Q: The site on this RNA recognition motif domain-containing protein from Taibaiella mixes a strand's polar backbone, charged arginines and greasy side chains. How does a minibinder satisfy all of them?

The target is: MNIFVGNLTAIVQLKHLRNLFSKFGSVSRVMIIRESRAILPRIFCWVVMKERADALRAIKTLDHSEFMQRTILVNEAVLVSDTK

The starting binder is: NEDDDIDIELFITIKEDDGGEIIVVSVTVRTPDDNISVTSRFKVPDGDDFPESLRTQIKRVAKEVARRVGDEEEAEILESVFDYLLEFLDPLQ

In silico complex, binder last:
Amino acid sequence: MNIFVGNLTAIVQLKHLRNLFSKFGSVSRVMIIRESRAILPRIFCWVVMKERADALRAIKTLDHSEFMQRTILVNEAVLVSDTK
Amino acid sequence: NEDDDIDIELFITIKEDDGGEIIVVSVTVRTPDDNISVTSRFKVPDGDDFPESLRTQIKRVAKEVARRVGDEEEAEILESVFDYLLEFLDPLQ
């Protein structure tokens, strides 16, 4: 199951996110995306968990919670590869 | 697997080249063992096509990055991630 994480601190590292989500179950992959366009970078994360039940618990627990001194947003990432 | 974790930098800027403005899209993918960067340059499109042109170029760059890092499965994942992020990347920011 794919999870999107928003409003991350700029100092976040892969290990921090892997450790956080591993508390809920098996983590297959962590991706940090650092988008730099104009003034402020935006930091997102894409987490893949093996079990949907574990991912749903992680979302419910972590959404709007404090992580590394920021209130993070956590929701299911719906793949939209065929959206037109 | 921790070895498959990826740190991605997406950089978008405007430069002047050949007497006109161009958009430069750069994607850098970092793993523990690799640092791969792909850049695409294209002219600023006339009219209201800019968001679609930018989306197309970001997808092209992501596909080339995925080709250099791994297999086609990796390419599909990266393309899907960038497609999702384009919903959050306001081109008129």

A: Comparing each variant with the incumbent, the best design so far, offers clues. All structures and binding effects here are computed predictions, not measurements.

Q: Take residues as the binder's unless marked as the target's. After p.Asn1Ser + p.Asp83Ala + p.Tyr84Phe, does it bind more or less avidly?

A: Apparently neither; predicted binding looks unchanged. Ser1 preserves the backbone hydrogen bonds, and position 83 still lacks a steady partner. Phe84 loses tyrosine's hydrogen bond to target Asn75 but stays against target Phe4 and Trp46.

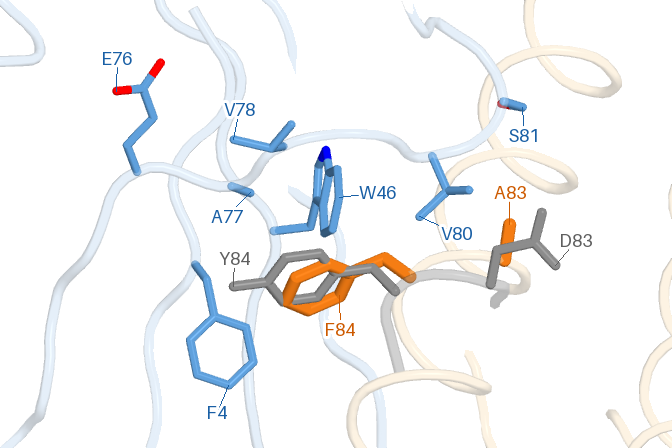
Replacements p.Tyr84Phe + p.Asp83Ala, old side chains gray and new ones orange, with target Phe4, Trp46 and Val80 in blue. Throughout, dashed lines are the polar contacts of just the one model drawn; the text counts only contacts that most of the models share.

Q: Which direction does binding move with p.Glu2Ala?

A: Nowhere; the prediction stays flat. Alanine touches target Arg18 as glutamate does, suggesting that this charge is dispensable.

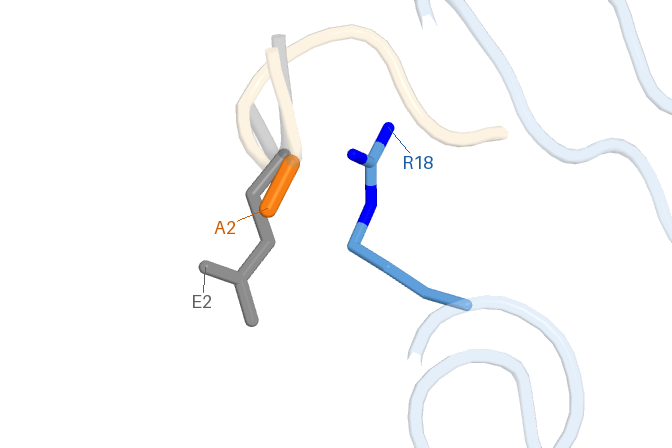
Replacement p.Glu2Ala beside target Arg18.

Q: Would p.Glu2Pro be worth keeping?

A: Not especially; modelled binding barely changes. Proline also meets target Arg18, and Asp90 loses its backbone hydrogen bond to target Arg37 at no evident cost.

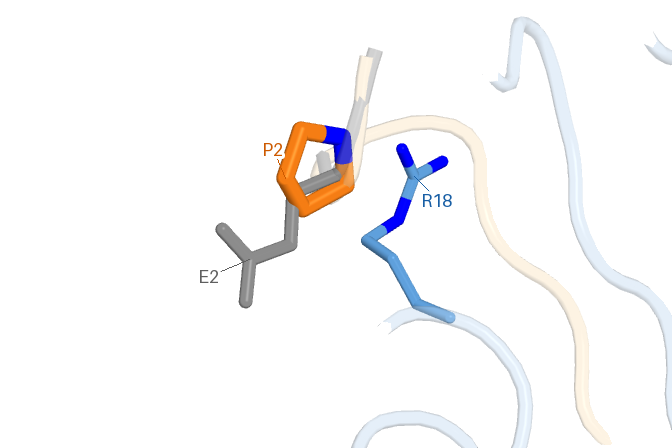
Replacement p.Glu2Pro beside target Arg18.

Q: If we make p.Asp7Glu + p.Asp83Ala + p.Leu85Phe, do we lose affinity?

A: No, predicted affinity is kept. Glu7 conserves the salt bridge to target Arg34, Ala83 grazes target Val80, and Phe85 trades target Ile33 for Glu35. Gains and losses elsewhere may cancel.

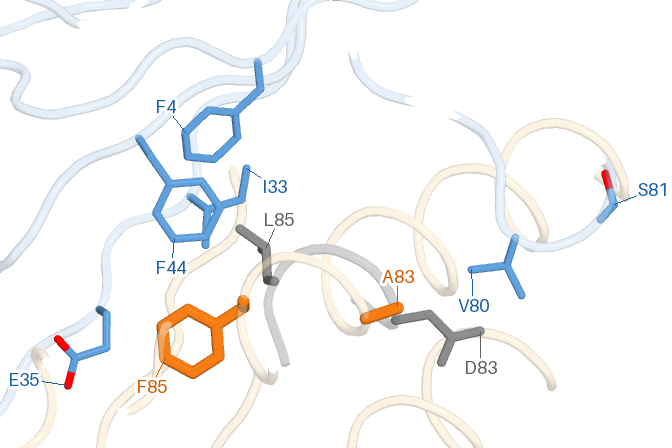
Replacements p.Leu85Phe + p.Asp83Ala with target Ile33, Glu35, Phe44 and Val80.

Q: Tighter or looser after p.Asp7Tyr + p.Ile8Phe + p.Tyr84Leu?

A: Neither, really, as computed. Tyr7 gives up the salt bridge but lies against target Ile32 and Arg34, while Phe8 maintains the strand pairing. Leu84 retains only target Phe4; new helix contacts with target Val80 and Ser81 perhaps compensate.

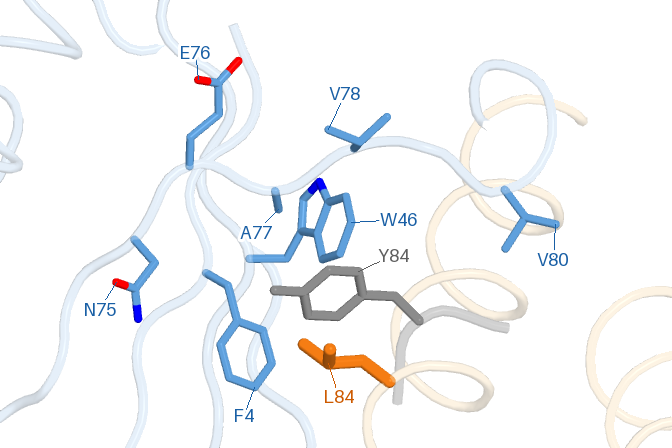
Replacement p.Tyr84Leu with target Phe4, Trp46 and Asn75.

Q: After p.Tyr84Thr + p.Phe88Met, does it bind more or less avidly?

A: More avidly, the prediction suggests, so this variant succeeds the start as incumbent. The smaller Thr84 keeps target Trp46, meets target Leu79 and hydrogen-bonds to the backbone of target Val80. Met88 inherits the contact with target Phe4. The helix may fit better, though neither replacement can claim that alone.

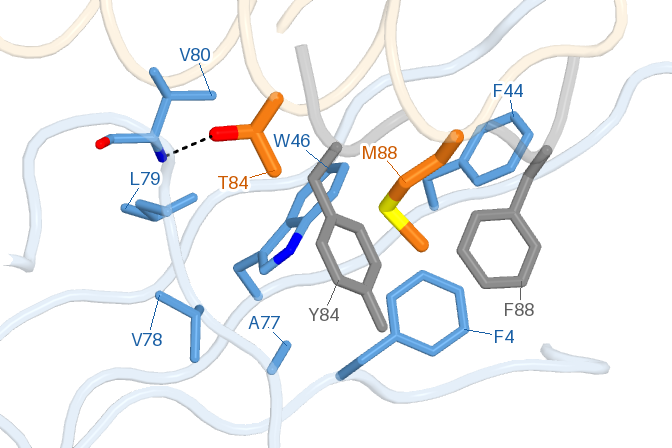
Replacements p.Tyr84Thr + p.Phe88Met with target Phe4, Trp46, Leu79 and Val80.

Q: Which way does binding move with p.Asn1His + p.Ile6Tyr + p.Asp7Asn?

A: Downward, in the model. His1 loses the backbone hydrogen bonds to target Arg18, Val27 and Ser28, and neutral Asn7 exchanges its salt bridge for contact with target Leu14. Those losses may outweigh Tyr6 reaching target Arg29.

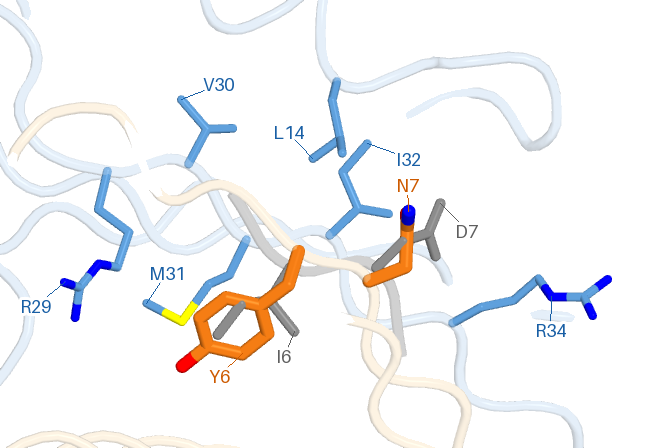
Replacements p.Ile6Tyr + p.Asp7Asn with target Leu14, Arg29, Met31 and Arg34.

Q: Would p.Asp5Ala + p.Glu9Trp + p.Ile12Tyr + p.Met88Trp be worth adopting?

A: Not especially; expected binding barely changes, although the binder shifts. Ala5 cannot form the salt bridge to target Arg18, but Asp3 takes it over. Trp9 meets target Ser36, Tyr12 disengages, and Trp88 stays against target Phe4.

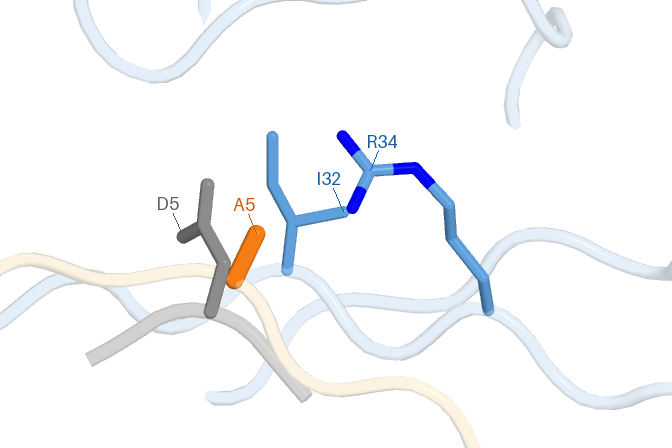
Replacement p.Asp5Ala with target Ile32 and Arg34, the old binder superimposed on the new pose.

Q: Do we lose affinity with p.Asp7Thr + p.Ile12Val + p.Glu73Thr + p.Met88Leu?

A: Yes, predicted affinity falls. Threonine cannot reproduce Asp7's salt bridge to target Arg34, but the variant cannot be placed reliably, so contacts do not settle the cause.

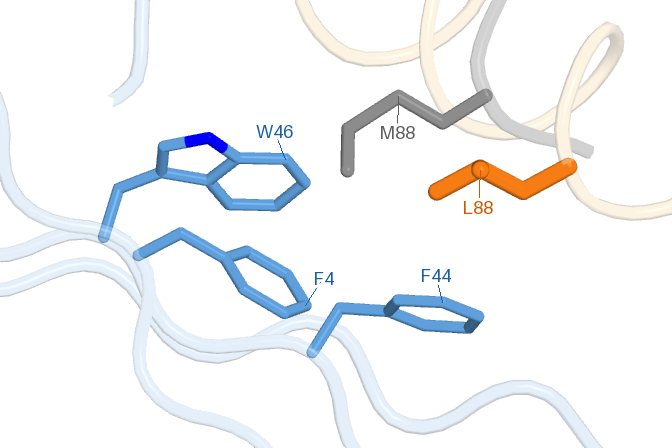
Replacement p.Met88Leu, overlaid on the incumbent's pose, with target Phe4, Phe44 and Trp46.

Q: Tighter or looser after p.Asp5Gln + p.Asp7Glu + p.Glu73Gln + p.Leu85Phe?

A: Far looser, by prediction. Gln5 removes the charge that pairs with target Arg18, and Phe85 enlarges a side chain nestled against target Ile33, Phe44 and Trp46. With no trustworthy bound arrangement, these remain only suspects.

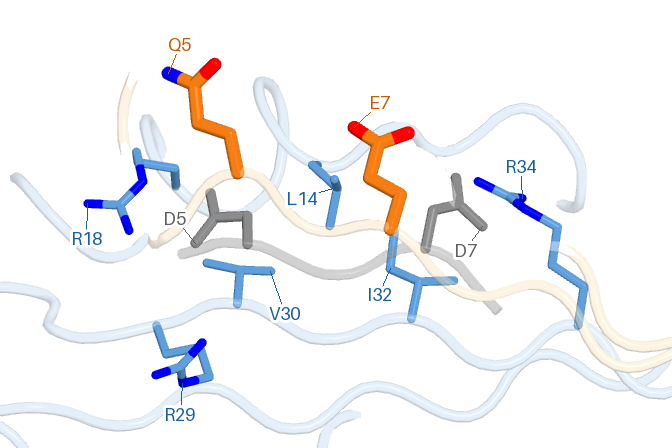
Replacements p.Asp5Gln + p.Asp7Glu, overlaid on the incumbent's pose, with target Leu14, Arg18 and Arg34.

Q: After p.Asp7Ile + p.Ile8Val, is binding more or less avid?

A: Apparently neither, as modelled, so the incumbent stays. Ile7 trades the salt bridge with target Arg34 for nonpolar contact with target Leu14, and Val8 preserves the strand pairing. Elsewhere Asp4 gains a salt bridge while Thr84 loses its hydrogen bond.

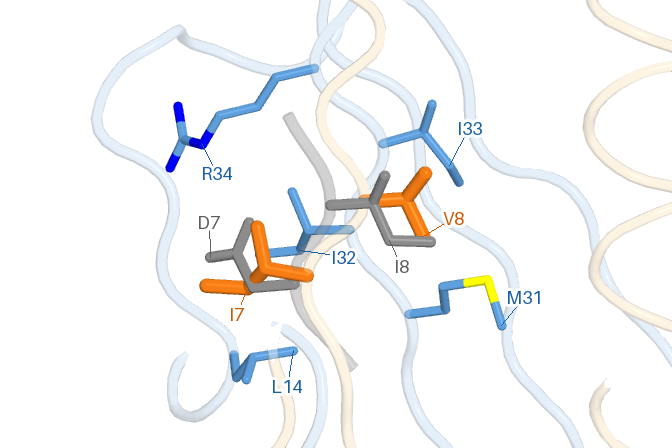
Replacements p.Asp7Ile + p.Ile8Val with target Leu14, Ile33 and Arg34.

Q: Where does binding go with p.Ile6Ala + p.Glu9Asp + p.Leu10Ile + p.Phe11Lys?

A: Upward, in the prediction, making this the incumbent. Ala6 releases target Met31 but keeps its backbone pairing, Asp9 lies against target Arg34, Ile10 adds target Ile33, and Lys11 only brushes target Ser36. The helix gains contacts with target Met31 and Trp46, possibly a joint effect of the reshaped strand.

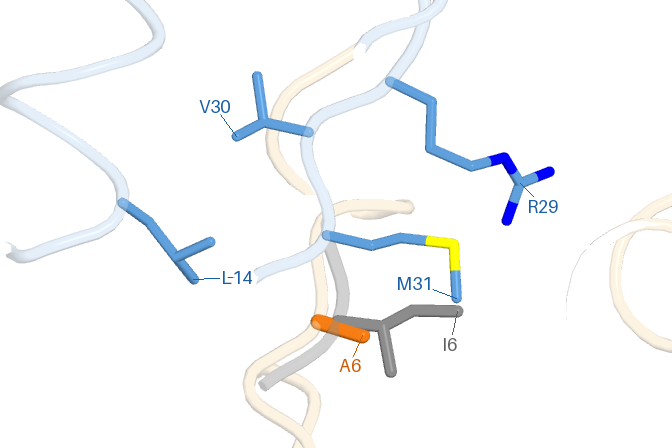
Replacement p.Ile6Ala with target Val30 and Met31.

Q: Would p.Asp7Ile alone be worth keeping now?

A: Yes, computed binding improves, and it joins the incumbent. Ile7 leaves target Arg34 for target Leu14, a hydrophobic match, while Asp9 assumes the salt bridge. That handover may explain why the earlier Ile7 variant, which has Glu9, shows no gain.

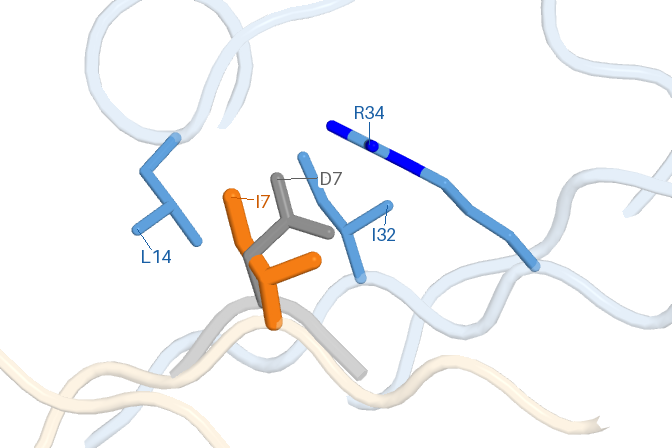
Replacement p.Asp7Ile with target Leu14, Ile32 and Arg34.

Q: If we make p.Asn1Ser + p.Ile8Val + p.Asp83Ala, do we lose affinity?

A: No, we are predicted to gain it, and all three carry forward. Ser1 adds a backbone hydrogen bond to target Arg18, Val8 keeps isoleucine's partners, and Ala83 eases away from target Val80. Each also appears in an earlier neutral variant, so context probably matters.

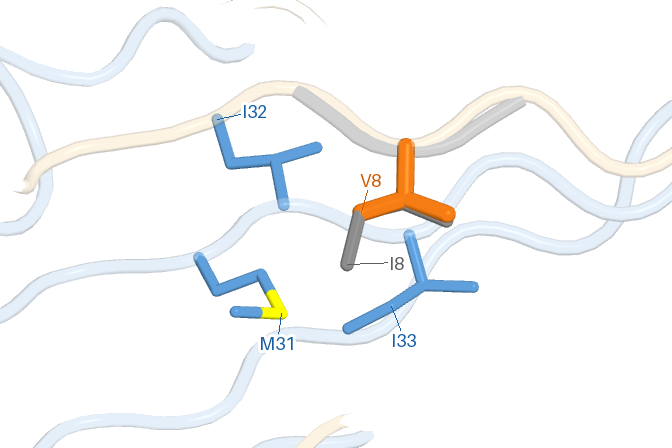
Replacement p.Ile8Val with target Met31, Ile32 and Ile33.

Q: Tighter or looser after p.Ile7Val + p.Ile10Trp + p.Lys11His?

A: Looser, as modelled. All three positions keep their partners, so local contacts explain little. Farther away, Ser1 loses its hydrogen bond to target Arg18 and Glu73 its salt bridge to target Arg29, which may contribute.

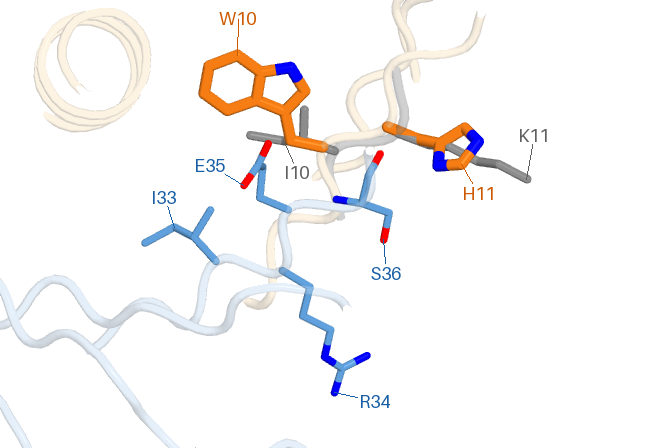
Replacements p.Ile10Trp + p.Lys11His with target Arg34, Glu35 and Ser36.

Q: After p.Ala6Glu + p.Glu74Gln + p.Leu85Tyr, does it bind more or less avidly?

A: Less avidly, it seems from the prediction. The salt bridge to target Arg29 passes from position 74 to Glu6, and Tyr85 hydrogen-bonds to target Glu35. Placing polar groups beside target Met31 and Phe44 might cost more in shed water than those bonds repay.

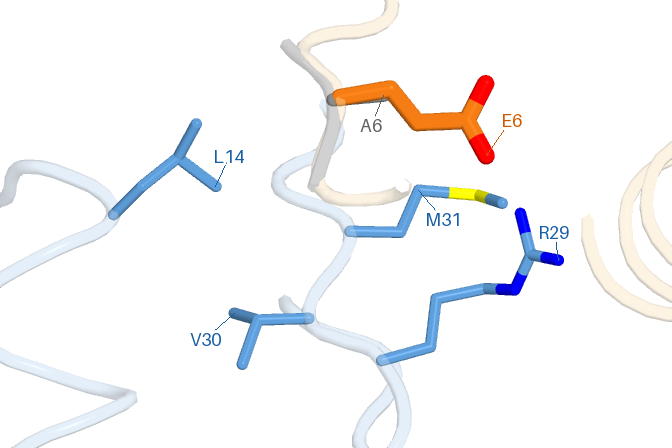
Replacement p.Ala6Glu with target Arg29 and Met31.

Q: Which direction does binding move with p.Ile12Phe + p.Glu73Lys + p.Glu76Val + p.Leu89Ile?

A: Downward, as computed. Phe12 keeps its contacts, and Ile89 moves from target Arg37 to Arg42. Positions 73 and 71 lose their salt bridges to target Arg29, and Val76 cannot hydrogen-bond to target Ser81. Reversing a charge near arginine plausibly contributes.

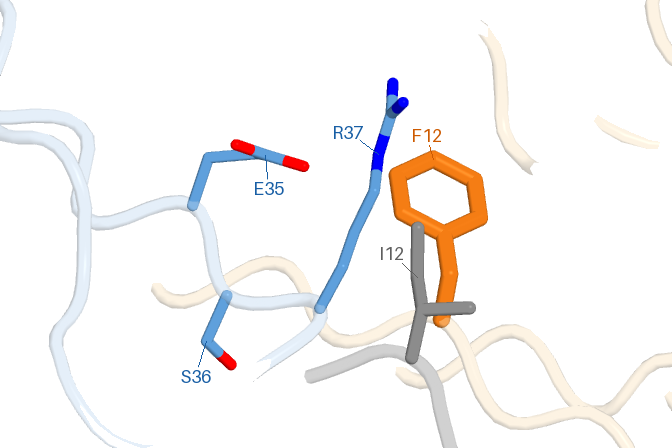
Replacement p.Ile12Phe with target Glu35, Ser36 and Arg37.

Q: Would p.Ser1Leu + p.Val8Tyr + p.Ile12Phe + p.Asp71Glu be worth adopting?

A: No, predicted binding declines sharply. Leu1 abandons the hydrogen bonds to target Arg18 and Ser28 to touch target Leu14, while Glu71 and Glu73 lack the salt bridges to target Arg29. Tyr8 and Phe12 stay paired with the target strand, so the polar losses may matter more than their bulk.

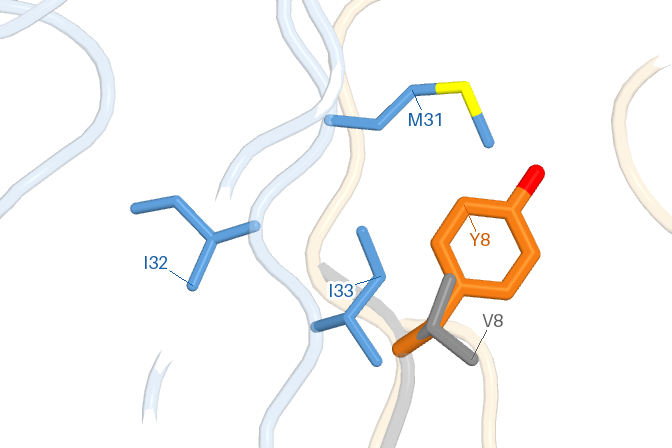
Replacement p.Val8Tyr with target Met31, Ile32 and Ile33.

Q: Which design comes out best overall?

A: The one carrying p.Asn1Ser + p.Ile6Ala + p.Asp7Ile + p.Ile8Val + p.Glu9Asp + p.Leu10Ile + p.Phe11Lys + p.Asp83Ala + p.Tyr84Thr + p.Phe88Met. It is predicted to bind far better than the start, with a confidently modelled interface.

Its sequence is: SEDDDAIVDIKITIKEDDGGEIIVVSVTVRTPDDNISVTSRFKVPDGDDFPESLRTQIKRVAKEVARRVGDEEEAEILESVFATLLEMLDPLQ

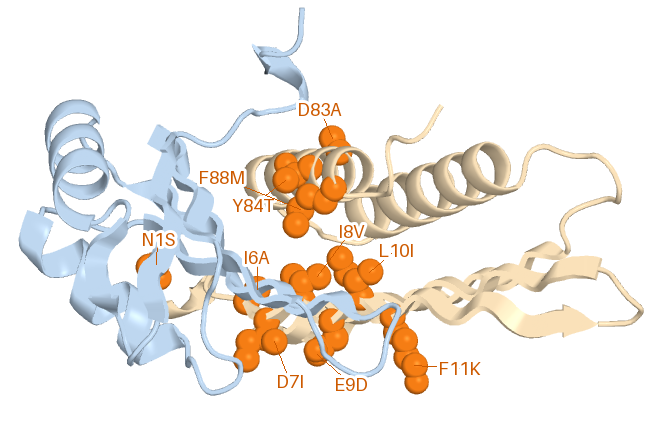
The whole final complex, target pale blue and binder pale orange, with side chains that differ from the start as orange spheres.

Q: So what does this target want from a binder?

A: The predictions favor a strand whose backbone at positions 6, 8, 10 and 12 pairs with target Val30, Ile32, Arg34 and Ser36, carrying small or branched aliphatic side chains. They favor isoleucine at 7 against target Leu14 when Asp9 serves target Arg34, the only gain traced to a single replacement.

They also favor acids facing the other arginines: Asp5 for target Arg18, and Asp71, Glu73 and Glu74 for target Arg29. Small, polar Ser1 ties down the terminus through its backbone. On the helix, nonpolar Ile77, Leu78 and Val81 cover the patch around target Met31, Ile33 and Trp46, with compact Thr84 at target Phe4 and flexible Met88 at target Arg42.

The cautions are less certain, since they come from combined replacements. The predictions disfavor bulky residues at position 1, disturbing the acids around target Arg29, and crowding polar groups against the hydrophobic patch, and no variant that adds an aromatic ring to the strand is predicted to bind better.